# Mutations in a minibinder against a CesT family chaperone

The binder covered a surface made up largely of β-strands, bordered by loops and helical residues, on a Tir chaperone (CesT) family protein from Comamonadaceae. The 79-residue starting design laid its N-terminal loop along a strand beside a hydrophobic patch, and its first helix across the sheet.

Target sequence: MSLSYEDVLKEFAHHVGLDSEALLRTEEVLIDGFPIGLQLEGSPVSGDVLFFTTLGTPTSEHLDRIARTLLEANNFWVGTGGCTIGLQQETKAVTLCGRIAIDAALTGESLAALLSGFVDTAAFWKAFVEGTPADGGAAPLMPPHMGLRA

Starting binder sequence: SNLKAPGEQSPEVAQNLAYIIIKKAIAAAGDEVEVDDDGWYVPPQSVFEIIKAKFAEHNFTYEELLDALEIFKVKIKGQ

Backbone model:
Amino acid sequence: MSLSYEDVLKEFAHHVGLDSEALLRTEEVLIDGFPIGLQLEGSPVSGDVLFFTTLGTPTSEHLDRIARTLLEANNFWVGTGGCTIGLQQETKAVTLCGRIAIDAALTGESLAALLSGFVDTAAFWKAFVEGTPADGGAAPLMPPHMGLRA
Amino acid sequence: SNLKAPGEQSPEVAQNLAYIIIKKAIAAAGDEVEVDDDGWYVPPQSVFEIIKAKFAEHNFTYEELLDALEIFKVKIKGQ
């Protein structure tokens, strides 16, 4: 009894008070200044919802300084809460992206909770990508809102 | 928190979507995609038609498709 992709987006829009027509047309929601793209991958009833945002476009020199830390964050998702930090080589855009299966657990409300945590993770890593890391900066182990309970 | 549904897709989201469409199609085609002397991908027509169809499905204009191909270094075979 899972919702389809379109129904999940409609339910999400209604849950958070958004214009569902605009959301379905653009497949984008702006949360705390983050433009988050949403995409269907595969079947509308058994595929996946992709969600993604851009963290920044650092210079090549800065990217070289932080690349190891970004890789460590991705390792077994310990620093990304199940999401992935990526790089568009041609544009130098650094991205955060995630994927969630369309199944009985995915509802408008659960998508809202997921995207709230995603934005917190994005905010943390955007600050890192765009800022000067603290001296001795170790890879973060877990963003506060993307942690999973044991 | 400030939560909005914009009336138009942002350039950042559009660029990420274009990347997804182009790069996944090229990766799926594997050895069928040649690379020219300048480092550009030259997909066969069948792969190019897949990319065009996906861009149209997502309401990109043809000009936006051409711009994305330029950004991600993809040539139309025979051009």

All structures and effects described here came from computation, and none was measured experimentally. Each step mutated the working design, meaning the best binder so far, and was judged against it.

## Step 1. Positions 16 and 72

Mutating N to S at position 16 and F to L at position 72 was computed to be strongly unfavorable. In the first helix, binder N16 had rested on target F52 and hydrogen-bonded to T54 and Q88, while F72, in the third helix, had leaned on target E90 and T91. The variant had no reliable placement on the target. Both side chains became smaller, but their effects could not be separated.

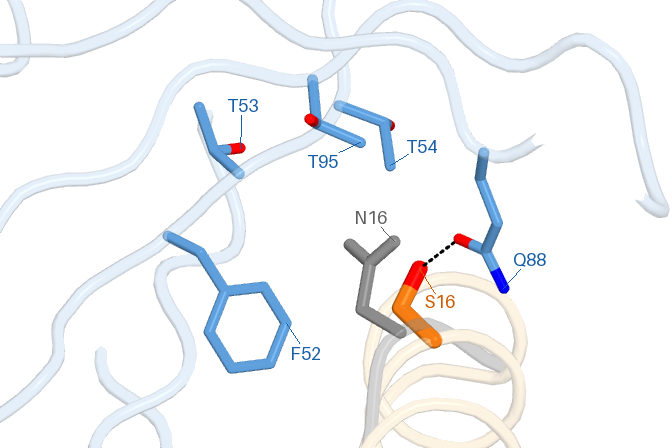
N to S at position 16, with the old side chain in gray, the new one in orange, and target residues including F52, T54 and Q88 in blue. Here and below, any dashes link polar atoms that lie close in one sampled model; the discussion ignores those that don't recur across predictions.

## Step 2. Position 16

N to Y at position 16 was computed to be highly unfavorable, and the complex could not be modelled with confidence. A rigid aromatic ring probably could not reproduce the fit of the small amide among target F52, T54 and Q88.

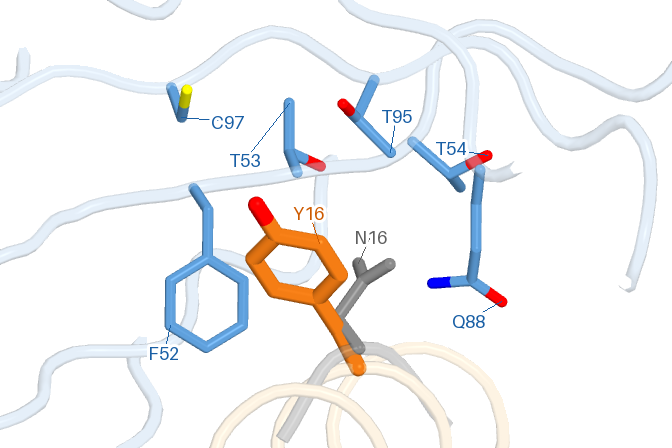
N to Y at position 16, shown with target F52, T54, Q88 and T95.

## Step 3. Positions 6 and 17

P to M at position 6, with L to Q at position 17, was computed to be neutral. In the loop, binder M6 added target L30 to proline's contact with E28. In the first helix, Q17 exchanged leucine's packing on target Q39 for contact with F52 and hydrogen bonds to E27 and the L38 backbone. These additions brought no net gain, and the pair was not kept.

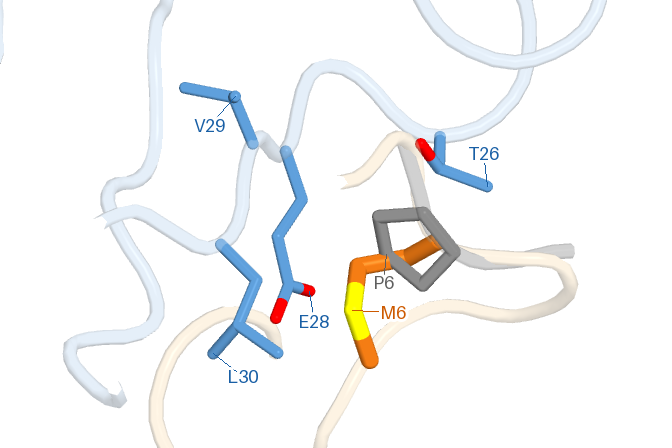
P to M at position 6, shown with target T26, E28 and L30.

## Step 4. Positions 15 and 19

Q to K at position 15 and Y to R at position 19 were together computed to be strongly unfavorable, leaving the binding mode uncertain. Binder Q15 had hydrogen-bonded to target Q88 and T91, and Y19 had lain against Q88. Long cationic side chains may have suited this neutral polar patch poorly, although either mutation could have been responsible.

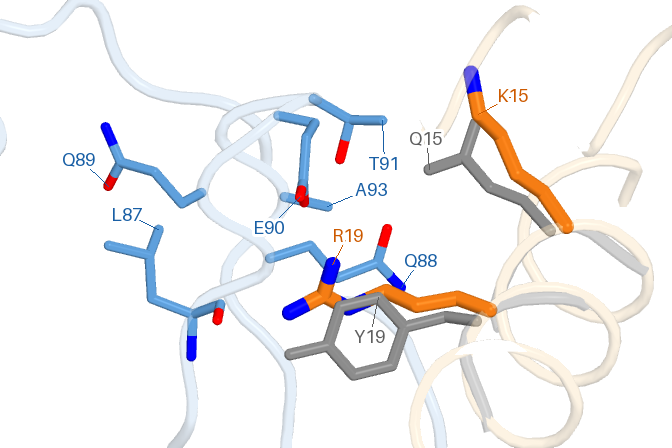
Q to K at position 15 and Y to R at position 19, laid onto the earlier design's pose near target Q88, E90 and T91.

## Step 5. Position 3

The mutation of L to I at position 3 was computed to be favorable and entered the working design. Both side chains nestled against target V16, L18 and I31, so the contacts alone did not explain the gain. The β-branched isoleucine may have fitted this hydrophobic patch more closely, or favored an extended backbone beside the target strand.

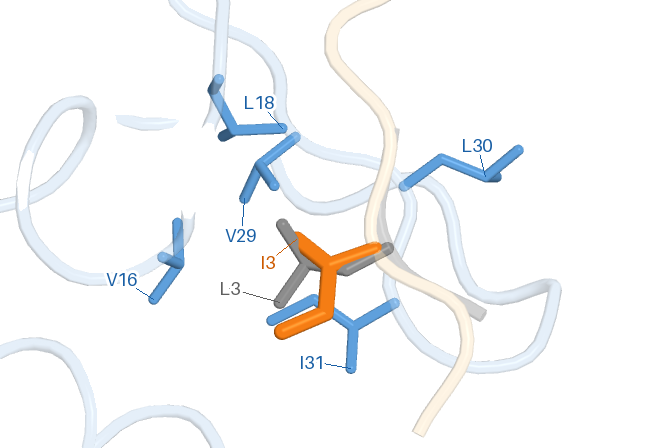
L to I at position 3, shown with target V16, L18 and I31.

## Step 6. Position 1

For S to N at position 1, the effect was computed to be negligible. The binder's terminal serine only grazed target D32, and asparagine brushed D32 and S116 without forming a firm contact. Serine stayed.

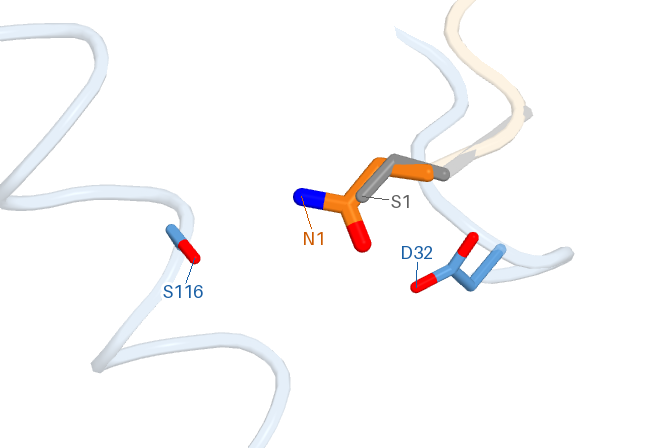
S to N at position 1, shown with target D32 and S116.

## Step 7. Position 9

Q to S at position 9 was computed to be unfavorable. Binder Q9 had hydrogen-bonded to the backbone of target T26, whereas serine merely skimmed E28. Binder S10 gained contact with target P35 but lost its hydrogen bond to E28, and binder K4 and A5 lost their packing on target L30 and L18, respectively. Shortening the side chain appeared to unsettle the surrounding loop.

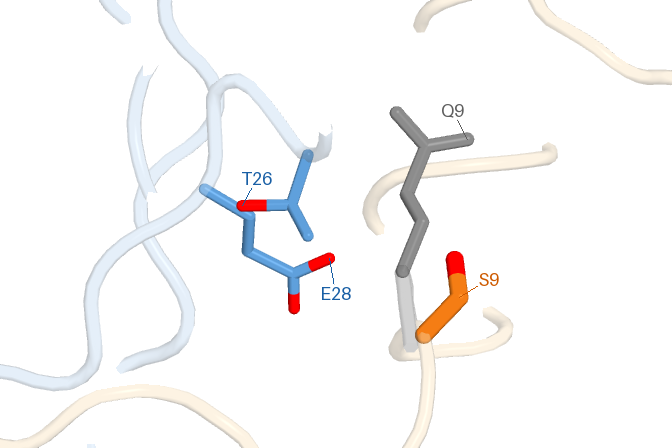
Q to S at position 9, shown with target T26 and E28.

## Step 8. Positions 6 and 17

The combination of P to V at position 6 and L to R at position 17 was computed to be favorable, and both were carried forward. Binder V6 touched target T26 as well as E28. Where leucine had simply packed against target Q39, R17 hydrogen-bonded to it and to the backbones of T26, E27 and L38, while resting on F52. A guanidinium group is well suited to bridging backbone carbonyls, although neither mutation was tested alone. Binder I20 also gained contact with target L50, while Q9 gave up its bond to target T26.

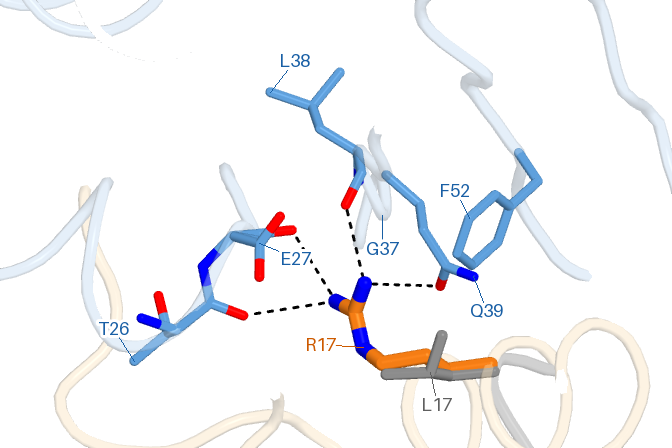
L to R at position 17, shown with target T26, E27, L38, Q39 and F52.

## Step 9. Positions 2 and 4

N to H at position 2 and K to V at position 4 were computed to make little difference and were set aside. Binder residues 2 and 4 retained their backbone hydrogen bonds to target D32 and L30, respectively, although valine lost lysine's packing on L30. This stretch seemed to hold mainly through its backbone.

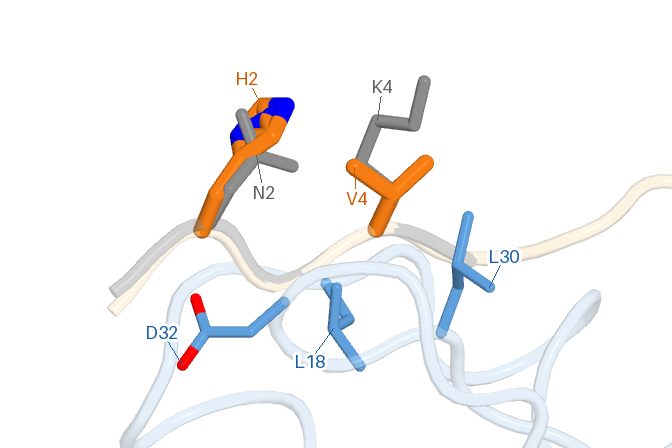
N to H at position 2 and K to V at position 4, shown with target L18, L30 and D32.

## Step 10. Positions 8 and 12

Together, E to P at position 8 and E to M at position 12 were computed to be unfavorable. Like glutamate, binder P8 hardly reached the target, while M12 added target P35 to the existing contact with T54. The loop shifted, however, moving binder V6 from target T26 and E28 to L18 and A22. Proline's constrained backbone was a plausible but unproven cause.

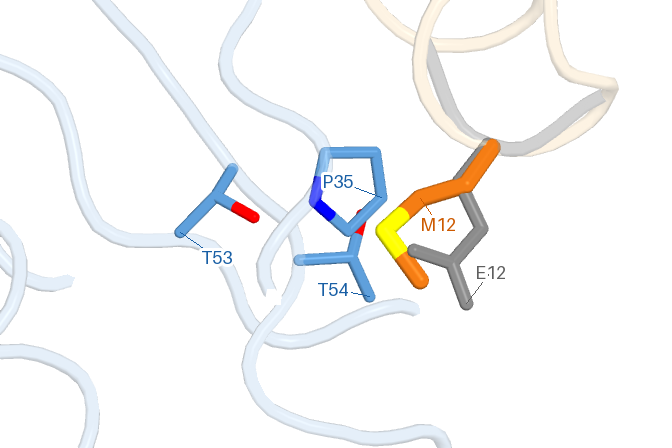
E to M at position 12, shown with target P35, T53 and T54.

## Step 11. Positions 12 and 24

The effect of E to Q at position 12 with K to Y at position 24 was computed to be neutral, and neither was adopted. Binder Q12 gained contact with target P35 and hydrogen bonds to T53 and the T54 backbone. Binder Y24 lay against target E41 and L50 but lacked lysine's salt bridge to E41, and R17 lost contact with target F52. Gains and losses may have cancelled.

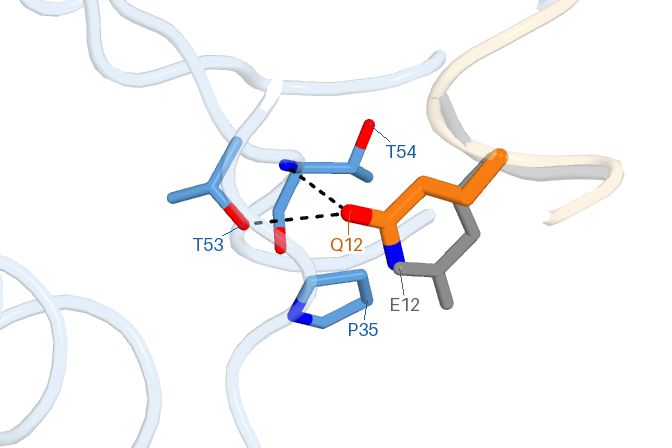
E to Q at position 12, shown with target P35, T53 and T54.

## Step 12. Positions 16 and 20

N to R at position 16, paired with I to Q at position 20, was computed to have no appreciable effect and was not retained. Binder R16 still contacted target F52 and T54, and replaced the hydrogen bond to Q88 with bonds to T95 and the V94 backbone. Binder Q20 bonded to target Q39 and stayed against L50, but lost F52. Position 16 could thus accommodate a large residue in this pairing, perhaps because arginine, unlike tyrosine, is flexible.

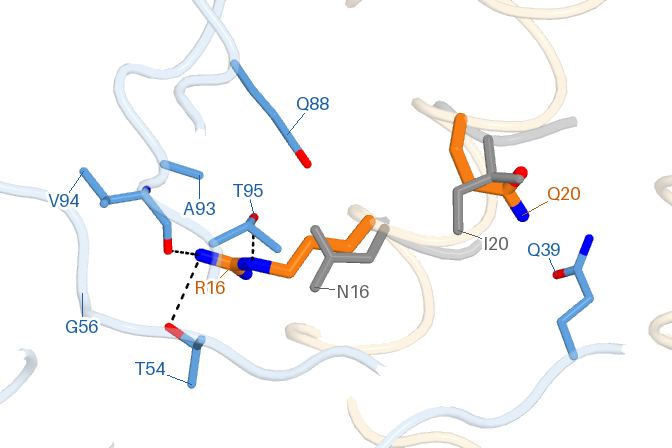
N to R at position 16 and I to Q at position 20, shown with target Q39, T54, Q88, V94 and T95.

## Step 13. Position 8

E to F at position 8 was computed to be unfavorable. Neither side chain made more than glancing contact with target T26 and E28, so the ring found little to bury itself against. Binder A5 gained contact with target L18, but G7 lost its backbone hydrogen bond to target R25. As in step 10, replacing E8 may have disturbed the loop.

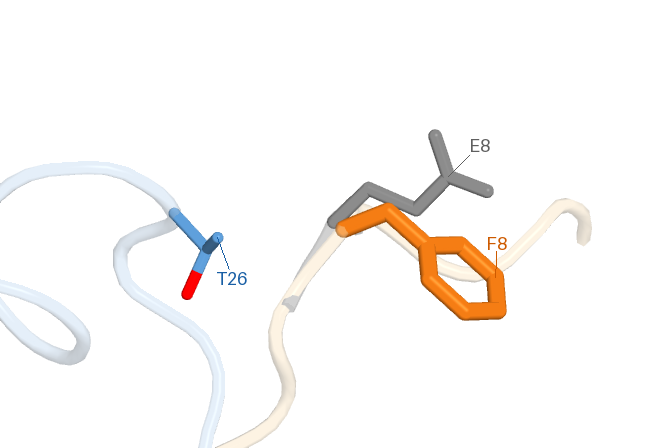
E to F at position 8, shown with target T26.

## Step 14. Position 3

Mutating I to R at position 3 was computed to be unfavorable. The binder lost isoleucine's packing against target V16, L18 and I31, and arginine made only a backbone hydrogen bond to D32. The hydrophobic patch probably offered nothing to compensate for burying a charge.

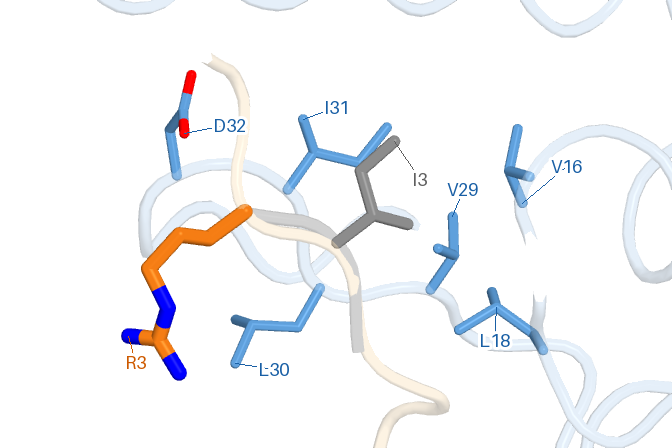
I to R at position 3, shown with target V16, L18, I31 and D32.

## Step 15. Positions 9 and 17

Q to R at position 9 with R to K at position 17 was computed to be neutral, so the working design stood. Binder residue 9 remained at the fringe of the interface. Binder K17 lost arginine's hydrogen bonds to target T26 and Q39, but kept the L38 bond and F52 contact and formed a salt bridge with E27. Either long, cationic side chain appeared to suit this site.

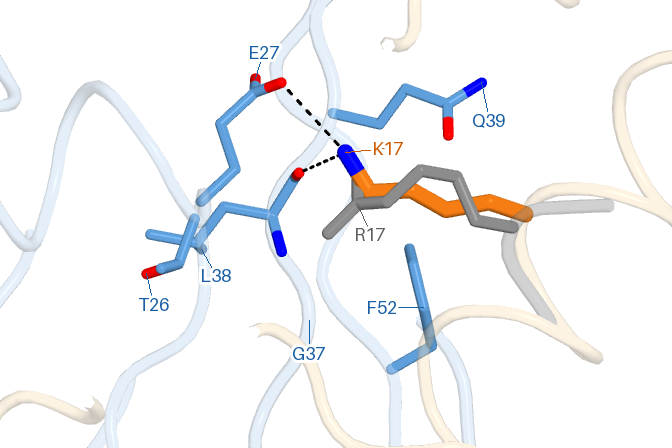
R to K at position 17, shown with target T26, E27, L38, Q39 and F52.

## Step 16. Position 5

A to V at position 5 was computed to be neither favorable nor unfavorable, and alanine was kept. Valine packed against target L18, A22 and L23, whereas alanine had only grazed L18 and A22. Why the added hydrophobic contact did not help was unclear.

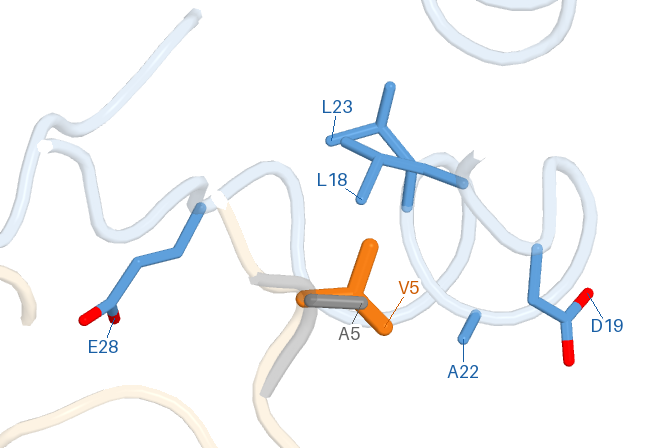
A to V at position 5, shown with target L18, A22 and L23.

## Step 17. Positions 4 and 15

K to P at position 4 and Q to N at position 15 were jointly computed to be unfavorable. Proline, which has no backbone NH, lost the pairing with target L30 and took over the hydrophobic patch from binder I3. Binder A5 paired with target L30 instead, and N2 lost its backbone pairing with target D32, suggesting a slip in register. The shorter N15 still bonded to target Q88 but no longer reached T91. Either disruption could have contributed.

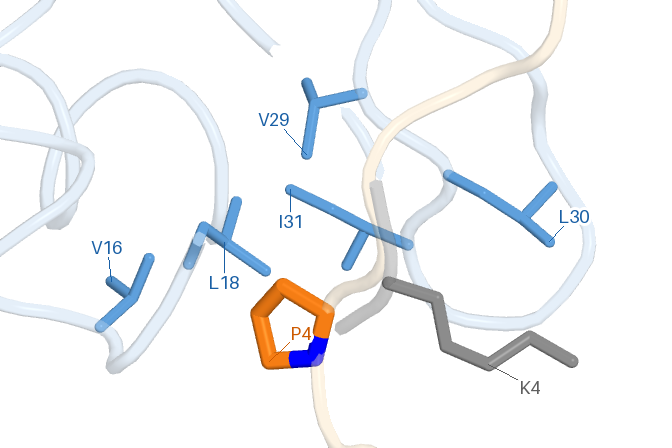
K to P at position 4, shown with target V16, L18, L30 and I31.

## Step 18. Position 56

The change of A to E at position 56 was computed to be neutral and was not kept. Neither residue, in the binder's second helix, made lasting contact with the target.

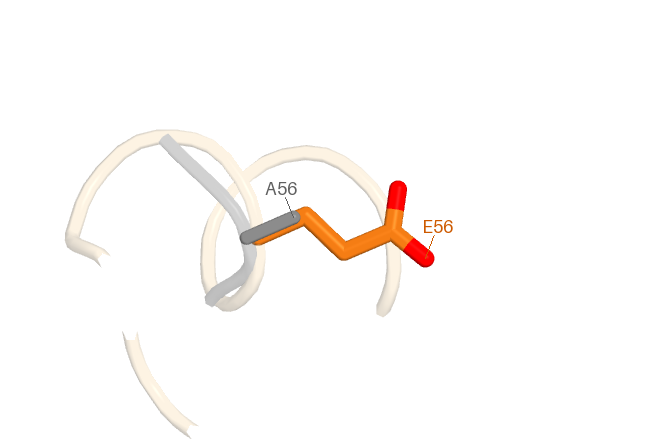
A to E at position 56, with no target residue near enough to be drawn.

## The final design and what the target favored

The best design came from step 8 and carried L to I at position 3, P to V at position 6 and L to R at position 17. Its interface was modelled with confidence, and the changes were together computed to be strongly favorable relative to the start.

Final binder sequence: SNIKAVGEQSPEVAQNRAYIIIKKAIAAAGDEVEVDDDGWYVPPQSVFEIIKAKFAEHNFTYEELLDALEIFKVKIKGQ

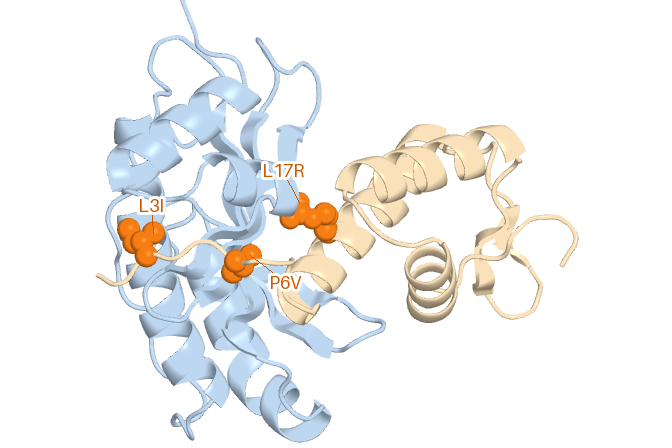
The final complex, with the target in pale blue, the binder in pale orange and the mutated side chains as orange spheres.

In the binder's N-terminal loop, the predictions favored backbone pairing from positions 2 and 4 to target D32 and L30, and a hydrophobic residue at position 3, best of all isoleucine, against target V16, L18 and I31. In the first helix, they favored a long cationic residue at position 17, directed at target E27 and the nearby backbone, in a design that also carried V6. Binder V13 and I20 covered target F52, while the amides of Q15 and N16 bonded around target Q88. Binder K23 and K24 formed salt bridges with target E90 and E41, although the latter was dispensable alongside Q12.

The predictions argued against arginine at position 3, phenylalanine at 8, serine at 9 and tyrosine at 16. Evidence from paired mutations also suggested avoiding proline at 4 or 8, shorter side chains at 15, 16 or 72, and cationic residues at both 15 and 19. Extra contacts at the margins brought no predicted gain by themselves.